Biochemist: The target is bacterial D-alanine--poly(phosphoribitol) ligase subunit 2. What is the site like?

Structural biologist: It spans short helical stretches and loops, mixing hydrophobic and acidic side chains. Nothing here is measured: the structures and all effects on binding come from a model.

Biochemist: The target sequence is: MIPEEIIRNHIAKNILFNDKGYPYSDEASFVEEGIIDSMNVMEMILFVEENFGIEVADEEIIPDNFNSVRKMADYIRRKAPVTVG

Our starting antibody Fv is: VH: QVQLPESGPRLVKPSETLSLTCSVSGESITTKLRLWTWIRQHPGKGLEWIGNISRTGRTFYSPSLKTRLTISIDTSKNQFYLRLNSATAADTAVYYCARGHDPFSGSLNGIHGIDVWGQGTTVTVSS VL: DIVMTQSPLSLPVTPGEPASISCRSSQSLLDKYGDNYLDWYLQKPGQSPQLLIYLASNRASGVPDRFSGSGSGTYFTLKISRVEAEDVGVYYCMQGFELPATFGQGTKVEIK

Co-folded model of the target and the binder:
């Protein structure tokens, strides 16, 4: 399963509670669309660390890395040594 | 539920060190994006940010207190600490420990969302 | 240091009526991503402060929807659409755009 699909499924299930899946484009801003806010983004970071086996440095927790499905997936691909699918 | 009780001596003599402990329960003090914060309130006055410490030990201090102030963290005890040297009567206040958050902006020098506060402890500096 | 100025400093209210508190900063609190680093806190009598609004307009968890925040840059407003008796206390704005974080003087809200 590609990172985008894993992230979309997590958000749809645990944040949006939407049984029809993730309804936004992968490029949609989490903050602008109200999907997550800057105070609760930490839950997404923990999800990423646990599911992809990577460590997120404090200085990497920025909108350029985490403010959309696409940005998170690209960050994961840059960091992951291919230990997760 | 996350709780942040403060503890330490409530009476401090002038010139001695004001020393407080904040015990964090309900989450790990190493949770990312947290800034473990000290705030005080002088009698009848408003709130004053004193300083904060990150999970990795990075500190920021109020300029007015910086020369006397040390904030430290012990991750094995899930605690962080306030030390204010050379106490004077002007340091008499209610002291709060609190949980704040790093900016989600690419800057690590700010703070926001101070969402968990201790109950506060009154420290009196008097001969 | 960024100076935060609240108005009014005292606000007597009648339950059921709206209330509004303003906060001005000596510098812009708006970052390059569009977030304003302005929070609102309430300190009820005899209690620790509690977060009401973070980043200018976001309600903290458990805060009733009668509280709303707005504003950008250097001018911000907290509104209570219908004041309740439990809303009495001192309201503080705080900037966290740059350290040292600084609070306004406080606005005391009390029932007339």
């Amino acid at each position: 399963m590609i990172p985008e699909e894993i992230i979309r499924n997590h958000i749809a299930k645990n944040i949006l509670f939407n049984d029809k899946g993730y309804p936004y484009s992968d490029e949609a801003s989490f903050v602008e669309e109200g999907i997550i806010d800057s105070m609760n983004v930490m839950e997404m970071i923990l999800f990423v660390e646990e599911n992809f086996g990577i460590e997120v440095a404090d200085e990497e927790i920025i909108p350029d890395n985490f403010n959309s499905v696409r940005k998170m997936a690209d960050y994961i691909r840059r960091k992951a040594p291919v230990t997760v699918g | 539920q996350v709780q942040l009780p403060e503890s330490g001596p409530r009476l401090v003599k002038p010139s001695e060190t004001l020393s407080l402990t904040c015990s964090v329960s309900g989450e790990s003090i190493t949770t990312k994006l947290r800034l473990w914060t000290w705030i005080r309130q002088h009698p009848g006055k408003g709130l004053e940010w004193i300083g904060n410490i990150s999970r990795t030990g990075r500190t920021f201090y109020s300029p007015s207190l910086k020369t006397r102030l040390t904030i430290s963290i012990d991750t094995s005890k899930n605690q962080f600490y306030l030390r204010l040297n050379s106490a004077t009567a002007a340091d008499t206040a209610v002291y709060y420990c609190a949980r704040g958050h790093d900016p989600f902006s690419g800057s690590l020098n700010g703070i926001h969302g101070i969402d968990v506060w201790g109950q506060g402890t009154t420290v009196t500096v008097s001969s | 240091d960024i100076v935060m100025t609240q108005s009014p400093l005292s606000l007597p209210v009648t339950p059921g009526e709206p209330a509004s508190i303003s906060c001005r900063s000596s510098q812009s609190l708006l970052d390059k991503y569009g977030d304003n680093y302005l929070d609102w806190y309430l300190q009820k009598p005899g209690q620790s402060p509690q977060l009401l609004i973070y980043l200018a307009s976001n309600r903290a968890s458990g805060v009733p929807d009668r509280f709303s925040g707005s504003g950008s840059g250097t001018y911000f407003t907290l509104k209570i659409s219908r004041v309740e008796a439990e809303d009495v206390g001192v309201y503080y704005c705080m900037q966290g755009f740059e350290l040292p974080a600084t609070f306004g003087q406080g606005t005391k809200v009390e029932i007339k």

Numbering runs sequentially along each chain. Antibody residues carry HC for heavy chain or LC for light chain, and unprefixed residues are the target's. Each mutant is compared with the reference, the best design so far. What does HC L33H do in CDR-H1?

Structural biologist: It is computed to be unfavorable. The leucine rests against I61, and with histidine the model cannot place the antibody confidently. A polar ring probably suits that hydrophobic neighbor less well.

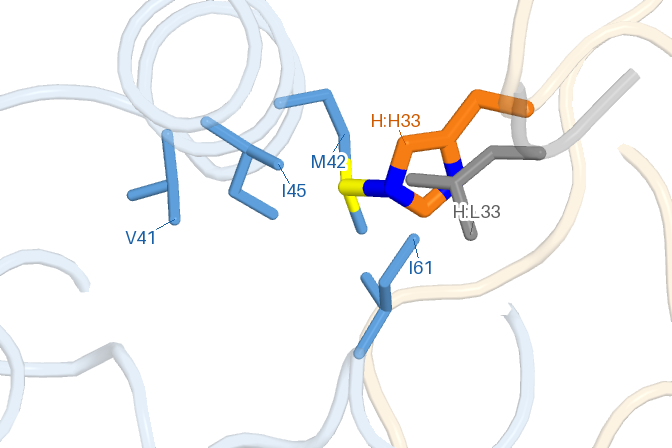
HC L33H near target V41, M42, I45 and I61, with the old side chain gray, the new one orange and target residues blue. Dashes in these pictures mark polar contacts in a single prediction; some don't hold up in repeat predictions, and the text doesn't count them.

Biochemist: And HC G106Y, in CDR-H3?

Structural biologist: This replacement is computed to be unfavorable. Glycine only grazes I62 and P63, and the tyrosine mutant has no reliable pose. The large ring may be hard to accommodate.

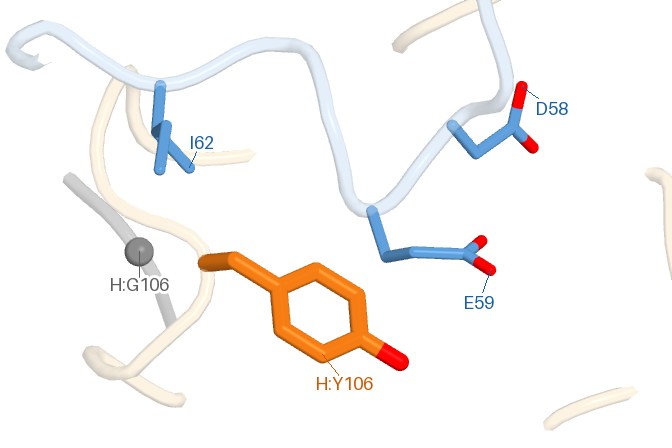
HC G106Y with target D58, E59 and I62.

Biochemist: What about HC L33M+P103Y?

Structural biologist: The pair is computed to be strongly unfavorable, leaving the binding mode uncertain. Methionine alters the side chain against I61, while removing the proline, which has no steady target contact, could loosen CDR-H3. Either might be responsible.

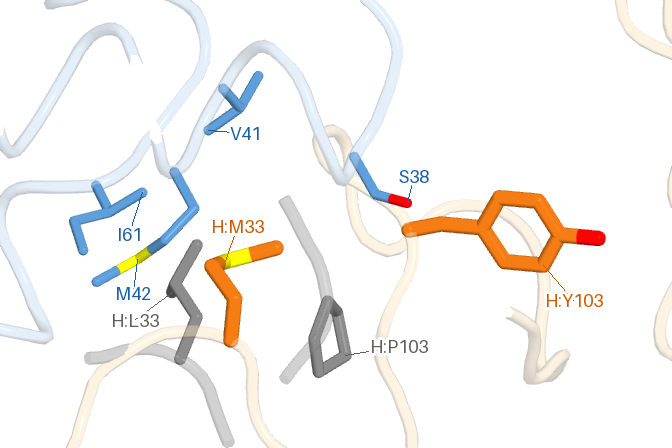
HC L33M+P103Y with target S38, V41, M42 and I61.

Biochemist: How does HC D102T+G106N fare?

Structural biologist: It is computed to be favorable and becomes the reference. HC N106 lies against D64 and hydrogen-bonds to its side chain and backbone, which glycine did not do. HC T102 brushes S38, where the aspartate had no steady contact, and HC F104 gains contact with N67. An amide is a natural partner for D64, though both replacements may contribute.

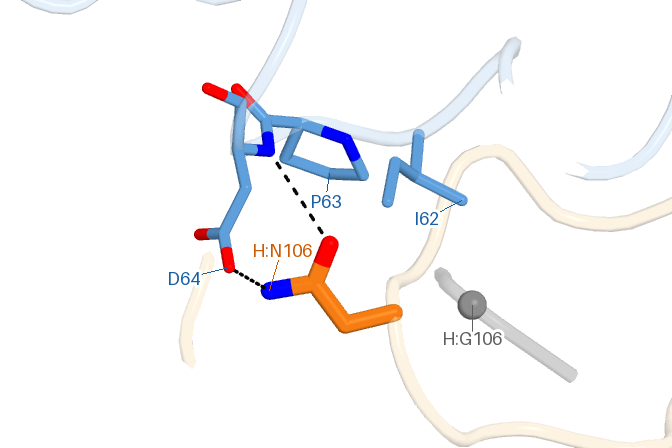
HC G106N with target I62, P63 and D64.

Biochemist: Now HC T56Y+F104V, in CDR-H2 and CDR-H3?

Structural biologist: That mutant is computed to be very unfavorable, with no trustworthy pose. HC T56 only skims D58, whereas HC F104 nestles among V31, I36, S38, V41, I61, I62, P63, F66 and N67. I suspect the loss of the ring from that largely hydrophobic pocket, but this pair cannot establish it.

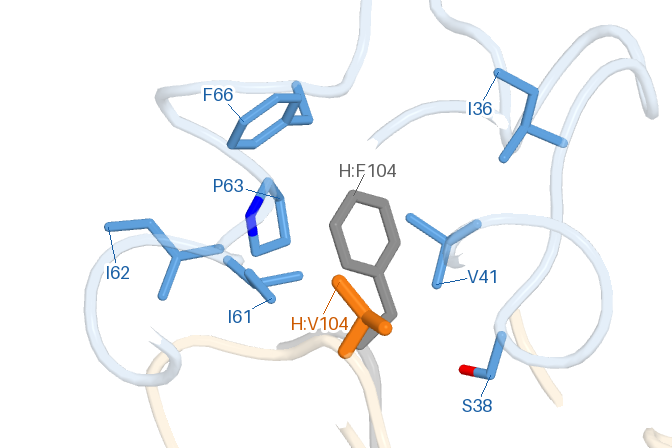
HC F104V with target I36, S38, V41, I61, I62, P63 and F66.

Biochemist: What happens with HC L33Y+G113D?

Structural biologist: Together they are computed to be unfavorable. Leucine contacts M42 and I61; tyrosine keeps M42 but exchanges I61 for S38 and V41. In CDR-H3, HC D113 hydrogen-bonds to S38 where glycine merely grazed M39, and HC H101 loses its packing against M39. The new contacts apparently do not repay the lost ones.

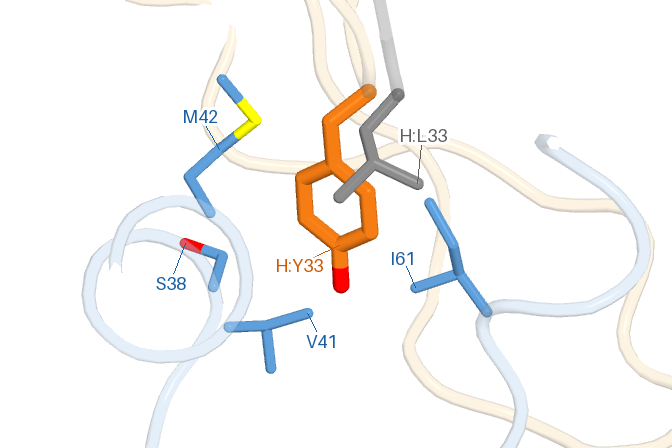
HC L33Y with target S38, V41, M42 and I61.

Biochemist: And HC F104T alone?

Structural biologist: Threonine is computed to be strongly unfavorable, and the model no longer settles on a pose. Being small and polar, it is probably a poor substitute for a ring surrounded by V41, I61 and F66.

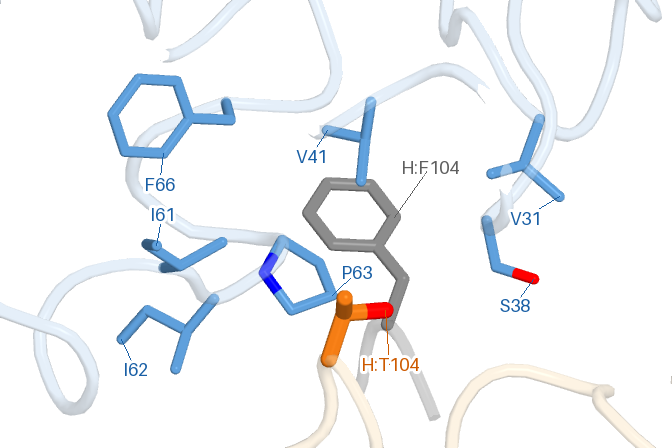
HC F104T with target V31, S38, V41, I61, I62, P63 and F66.

Biochemist: What of HC H101A+S105G, both in CDR-H3?

Structural biologist: The effect is computed to be highly unfavorable. Histidine's packing on M39 dwindles to alanine's faint touch on S38 and M39, while glycine retains only serine's slight contact with P63. LC L55 gains D37, but HC L33 loses M42 and HC N106 loses its hydrogen bonds to D64. Trimming these side chains may let the loop shift.

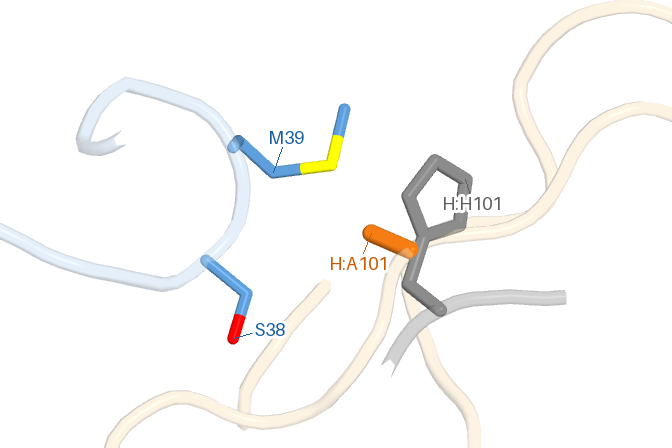
HC H101A with target S38 and M39.

Biochemist: How about HC N106L?

Structural biologist: Leucine is computed to be unfavorable. It is about the size of asparagine, but its side chain cannot hydrogen-bond to D64, and it finds no steady target contact. That suggests the amide's polarity is what counts.

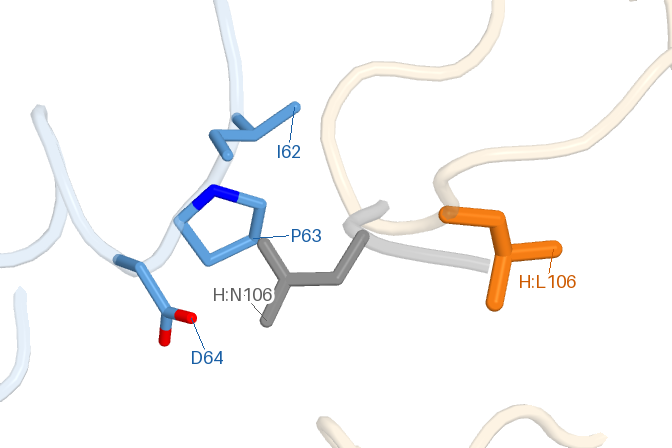
HC N106L with target I62, P63 and D64.

Biochemist: What does HC R55E do in CDR-H2?

Structural biologist: The charge reversal is computed to be sharply unfavorable. Arginine lies against D58 and forms a salt bridge with it. Glutamate would presumably repel that aspartate, and no dependable pose emerges.

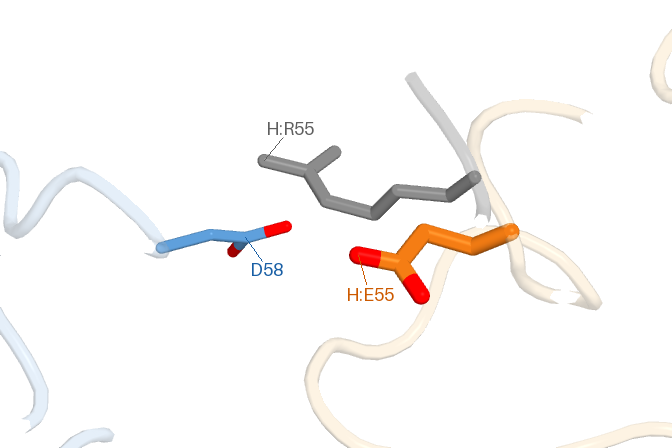
HC R55E with target D58.

Biochemist: And LC D35S, in CDR-L1?

Structural biologist: This one is computed to be favorable, so it joins the reference. Aspartate lightly touches V31 and S38, and serine only V31, so the contacts do not explain the gain. Shedding a negative charge near an acidic surface might help.

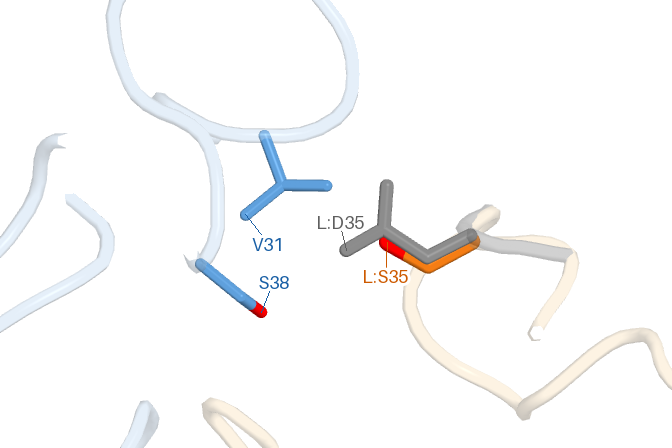
LC D35S with target V31 and S38.

Biochemist: What about HC F104V by itself?

Structural biologist: It is computed to be strongly unfavorable. Valine keeps S38, I62 and P63 but loses V31, V41, I61, F66 and N67. HC N106 also loses its packing on D64 and its bond to that residue's backbone. Hydrophobicity alone seems insufficient without the ring's reach.

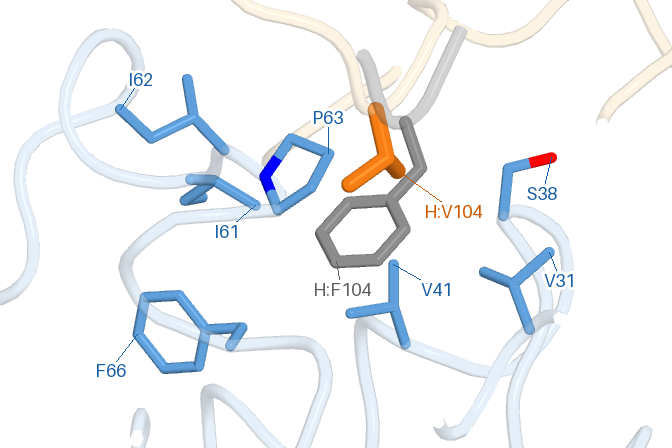
HC F104V with target V31, S38, V41, I61, I62, P63 and F66.

Biochemist: Suppose we combine HC F104L + LC Y54R?

Structural biologist: The combination is computed to be very unfavorable, and its placement is uncertain. Besides the pocket's ring, it removes a framework tyrosine that hydrogen-bonds to D37 and lies against D37 and M39. Arginine could in principle pair with D37, but we cannot judge either replacement separately.

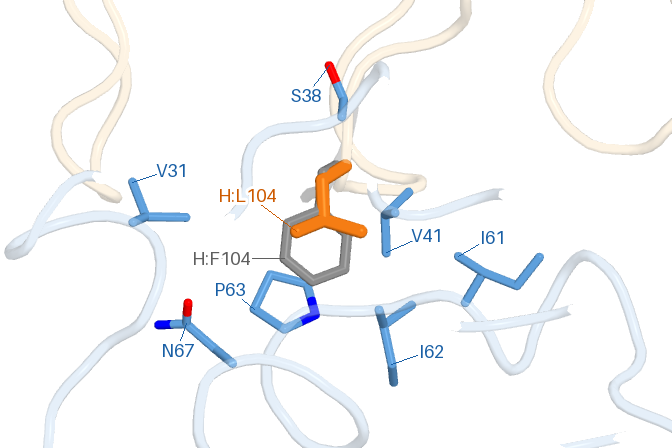
HC F104L with target V31, S38, V41, I61, I62, P63 and N67.

Biochemist: And HC S105N + LC Y33W?

Structural biologist: These are computed to be favorable, and both enter the reference. In CDR-L1, tryptophan keeps the tyrosine's contact with P63 and extends to V31. HC N105 only skims I62 and P63, as serine did, while HC L108 gains packing against E59 and I62. The broader ring plausibly covers more hydrophobic surface, although its share is not isolated.

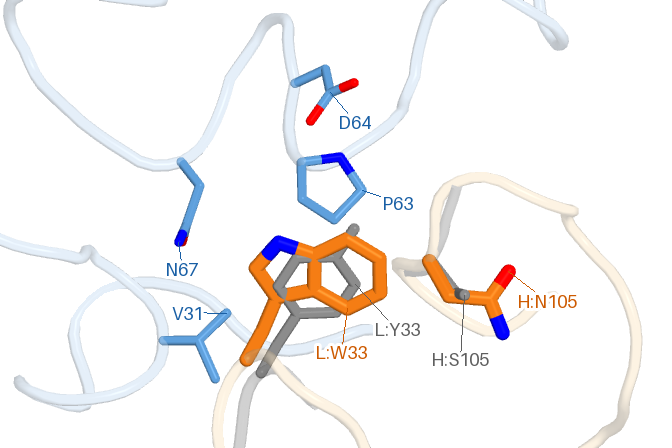
LC Y33W + HC S105N with target V31, P63, D64 and N67.

Biochemist: What comes of LC L55Q, in CDR-L2?

Structural biologist: Glutamine is computed to be strongly unfavorable. Both residues just brush D37 and S38, so local contacts explain little. Farther off, HC N106 gains I62 but loses its hydrogen bonds to D64, and HC F104 loses N67. The leucine may help position CDR-H3 indirectly.

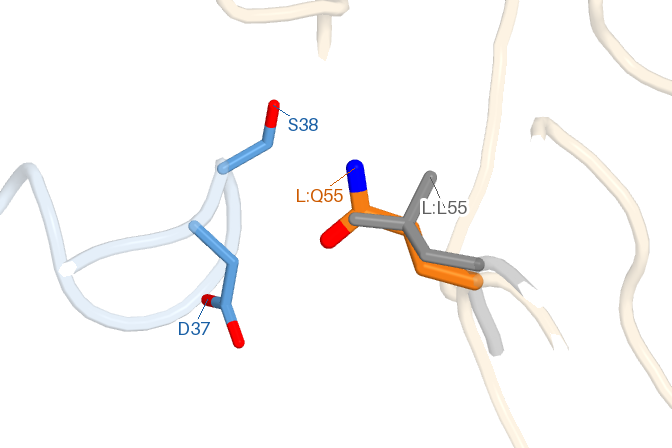
LC L55Q with target D37 and S38.

Biochemist: How does HC F104V behave in this reference?

Structural biologist: Again it is computed to be strongly unfavorable, this time without a credible pose. Here phenylalanine fills the pocket and hydrogen-bonds to S38 through its own backbone. The improvements around it apparently cannot compensate for losing the ring.

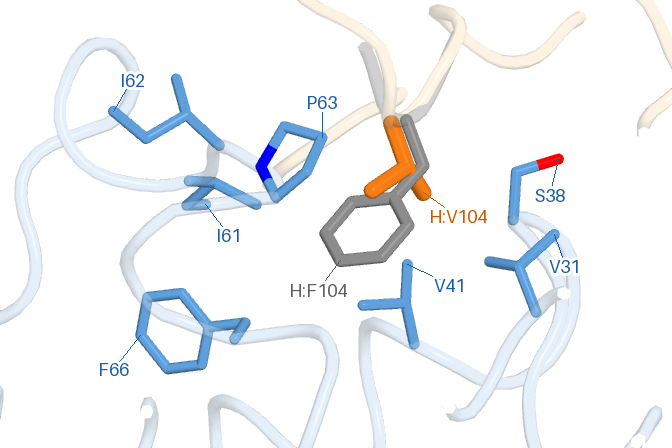
HC F104V with target V31, S38, V41, I61, I62, P63 and F66.

Biochemist: And HC T102P?

Structural biologist: Proline is computed to be highly unfavorable, and the model cannot seat the antibody reliably. Threonine hardly touches S38, so lost contact is an unlikely cause. Proline restricts the backbone and lacks an amide hydrogen, which could distort the loop leading to HC F104.

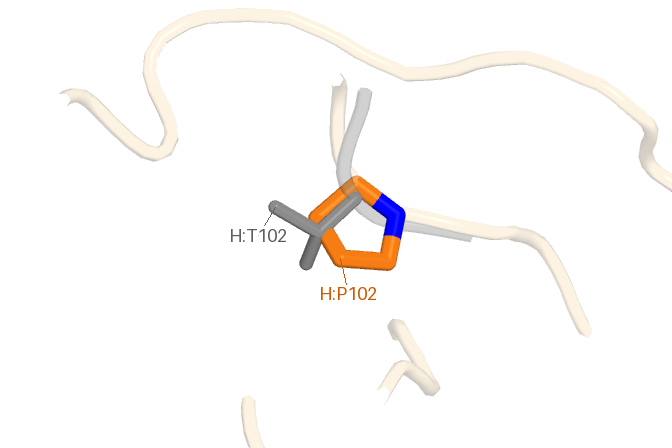
HC T102P, with no target residue close enough to be drawn.

Biochemist: Which design is best overall?

Structural biologist: The one carrying HC D102T+S105N+G106N and LC Y33W+D35S. It is computed to be far more favorable than the start, with a confidently predicted interface.

Its sequence is: VH: QVQLPESGPRLVKPSETLSLTCSVSGESITTKLRLWTWIRQHPGKGLEWIGNISRTGRTFYSPSLKTRLTISIDTSKNQFYLRLNSATAADTAVYYCARGHTPFNNSLNGIHGIDVWGQGTTVTVSS VL: DIVMTQSPLSLPVTPGEPASISCRSSQSLLDKWGSNYLDWYLQKPGQSPQLLIYLASNRASGVPDRFSGSGSGTYFTLKISRVEAEDVGVYYCMQGFELPATFGQGTKVEIK

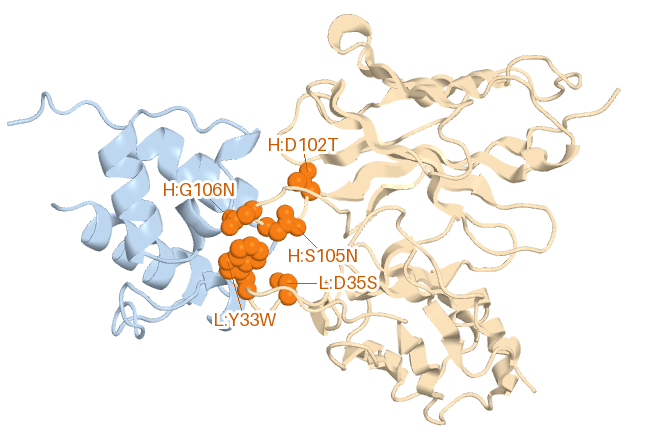
The whole final complex, with the target pale blue, the antibody pale orange and side chains that differ from the start as orange spheres.

Biochemist: So what does this target want from a binder?

Structural biologist: The predictions favor a large hydrophobic ring, phenylalanine, at HC 104, filling the pocket lined by V41, I61 and F66. Around it they favor an amide at HC 106 for D64, a positive charge at HC 55 for D58, and leucine at HC 33 against I61. With less direct evidence, they favor tryptophan at LC 33 over V31 and P63, and HC H101 and LC Y54 against M39. HC K32, which pairs with E49 and the V56 backbone, and HC L108 and HC H112 also sit in the interface but are never varied.

Positions with little contact matter too: the predictions prefer neutral serine at LC 35 and leucine at LC 55. They argue against shrinking HC 104, putting tyrosine or leucine at HC 106, facing D58 with an acid, or placing proline at HC 102.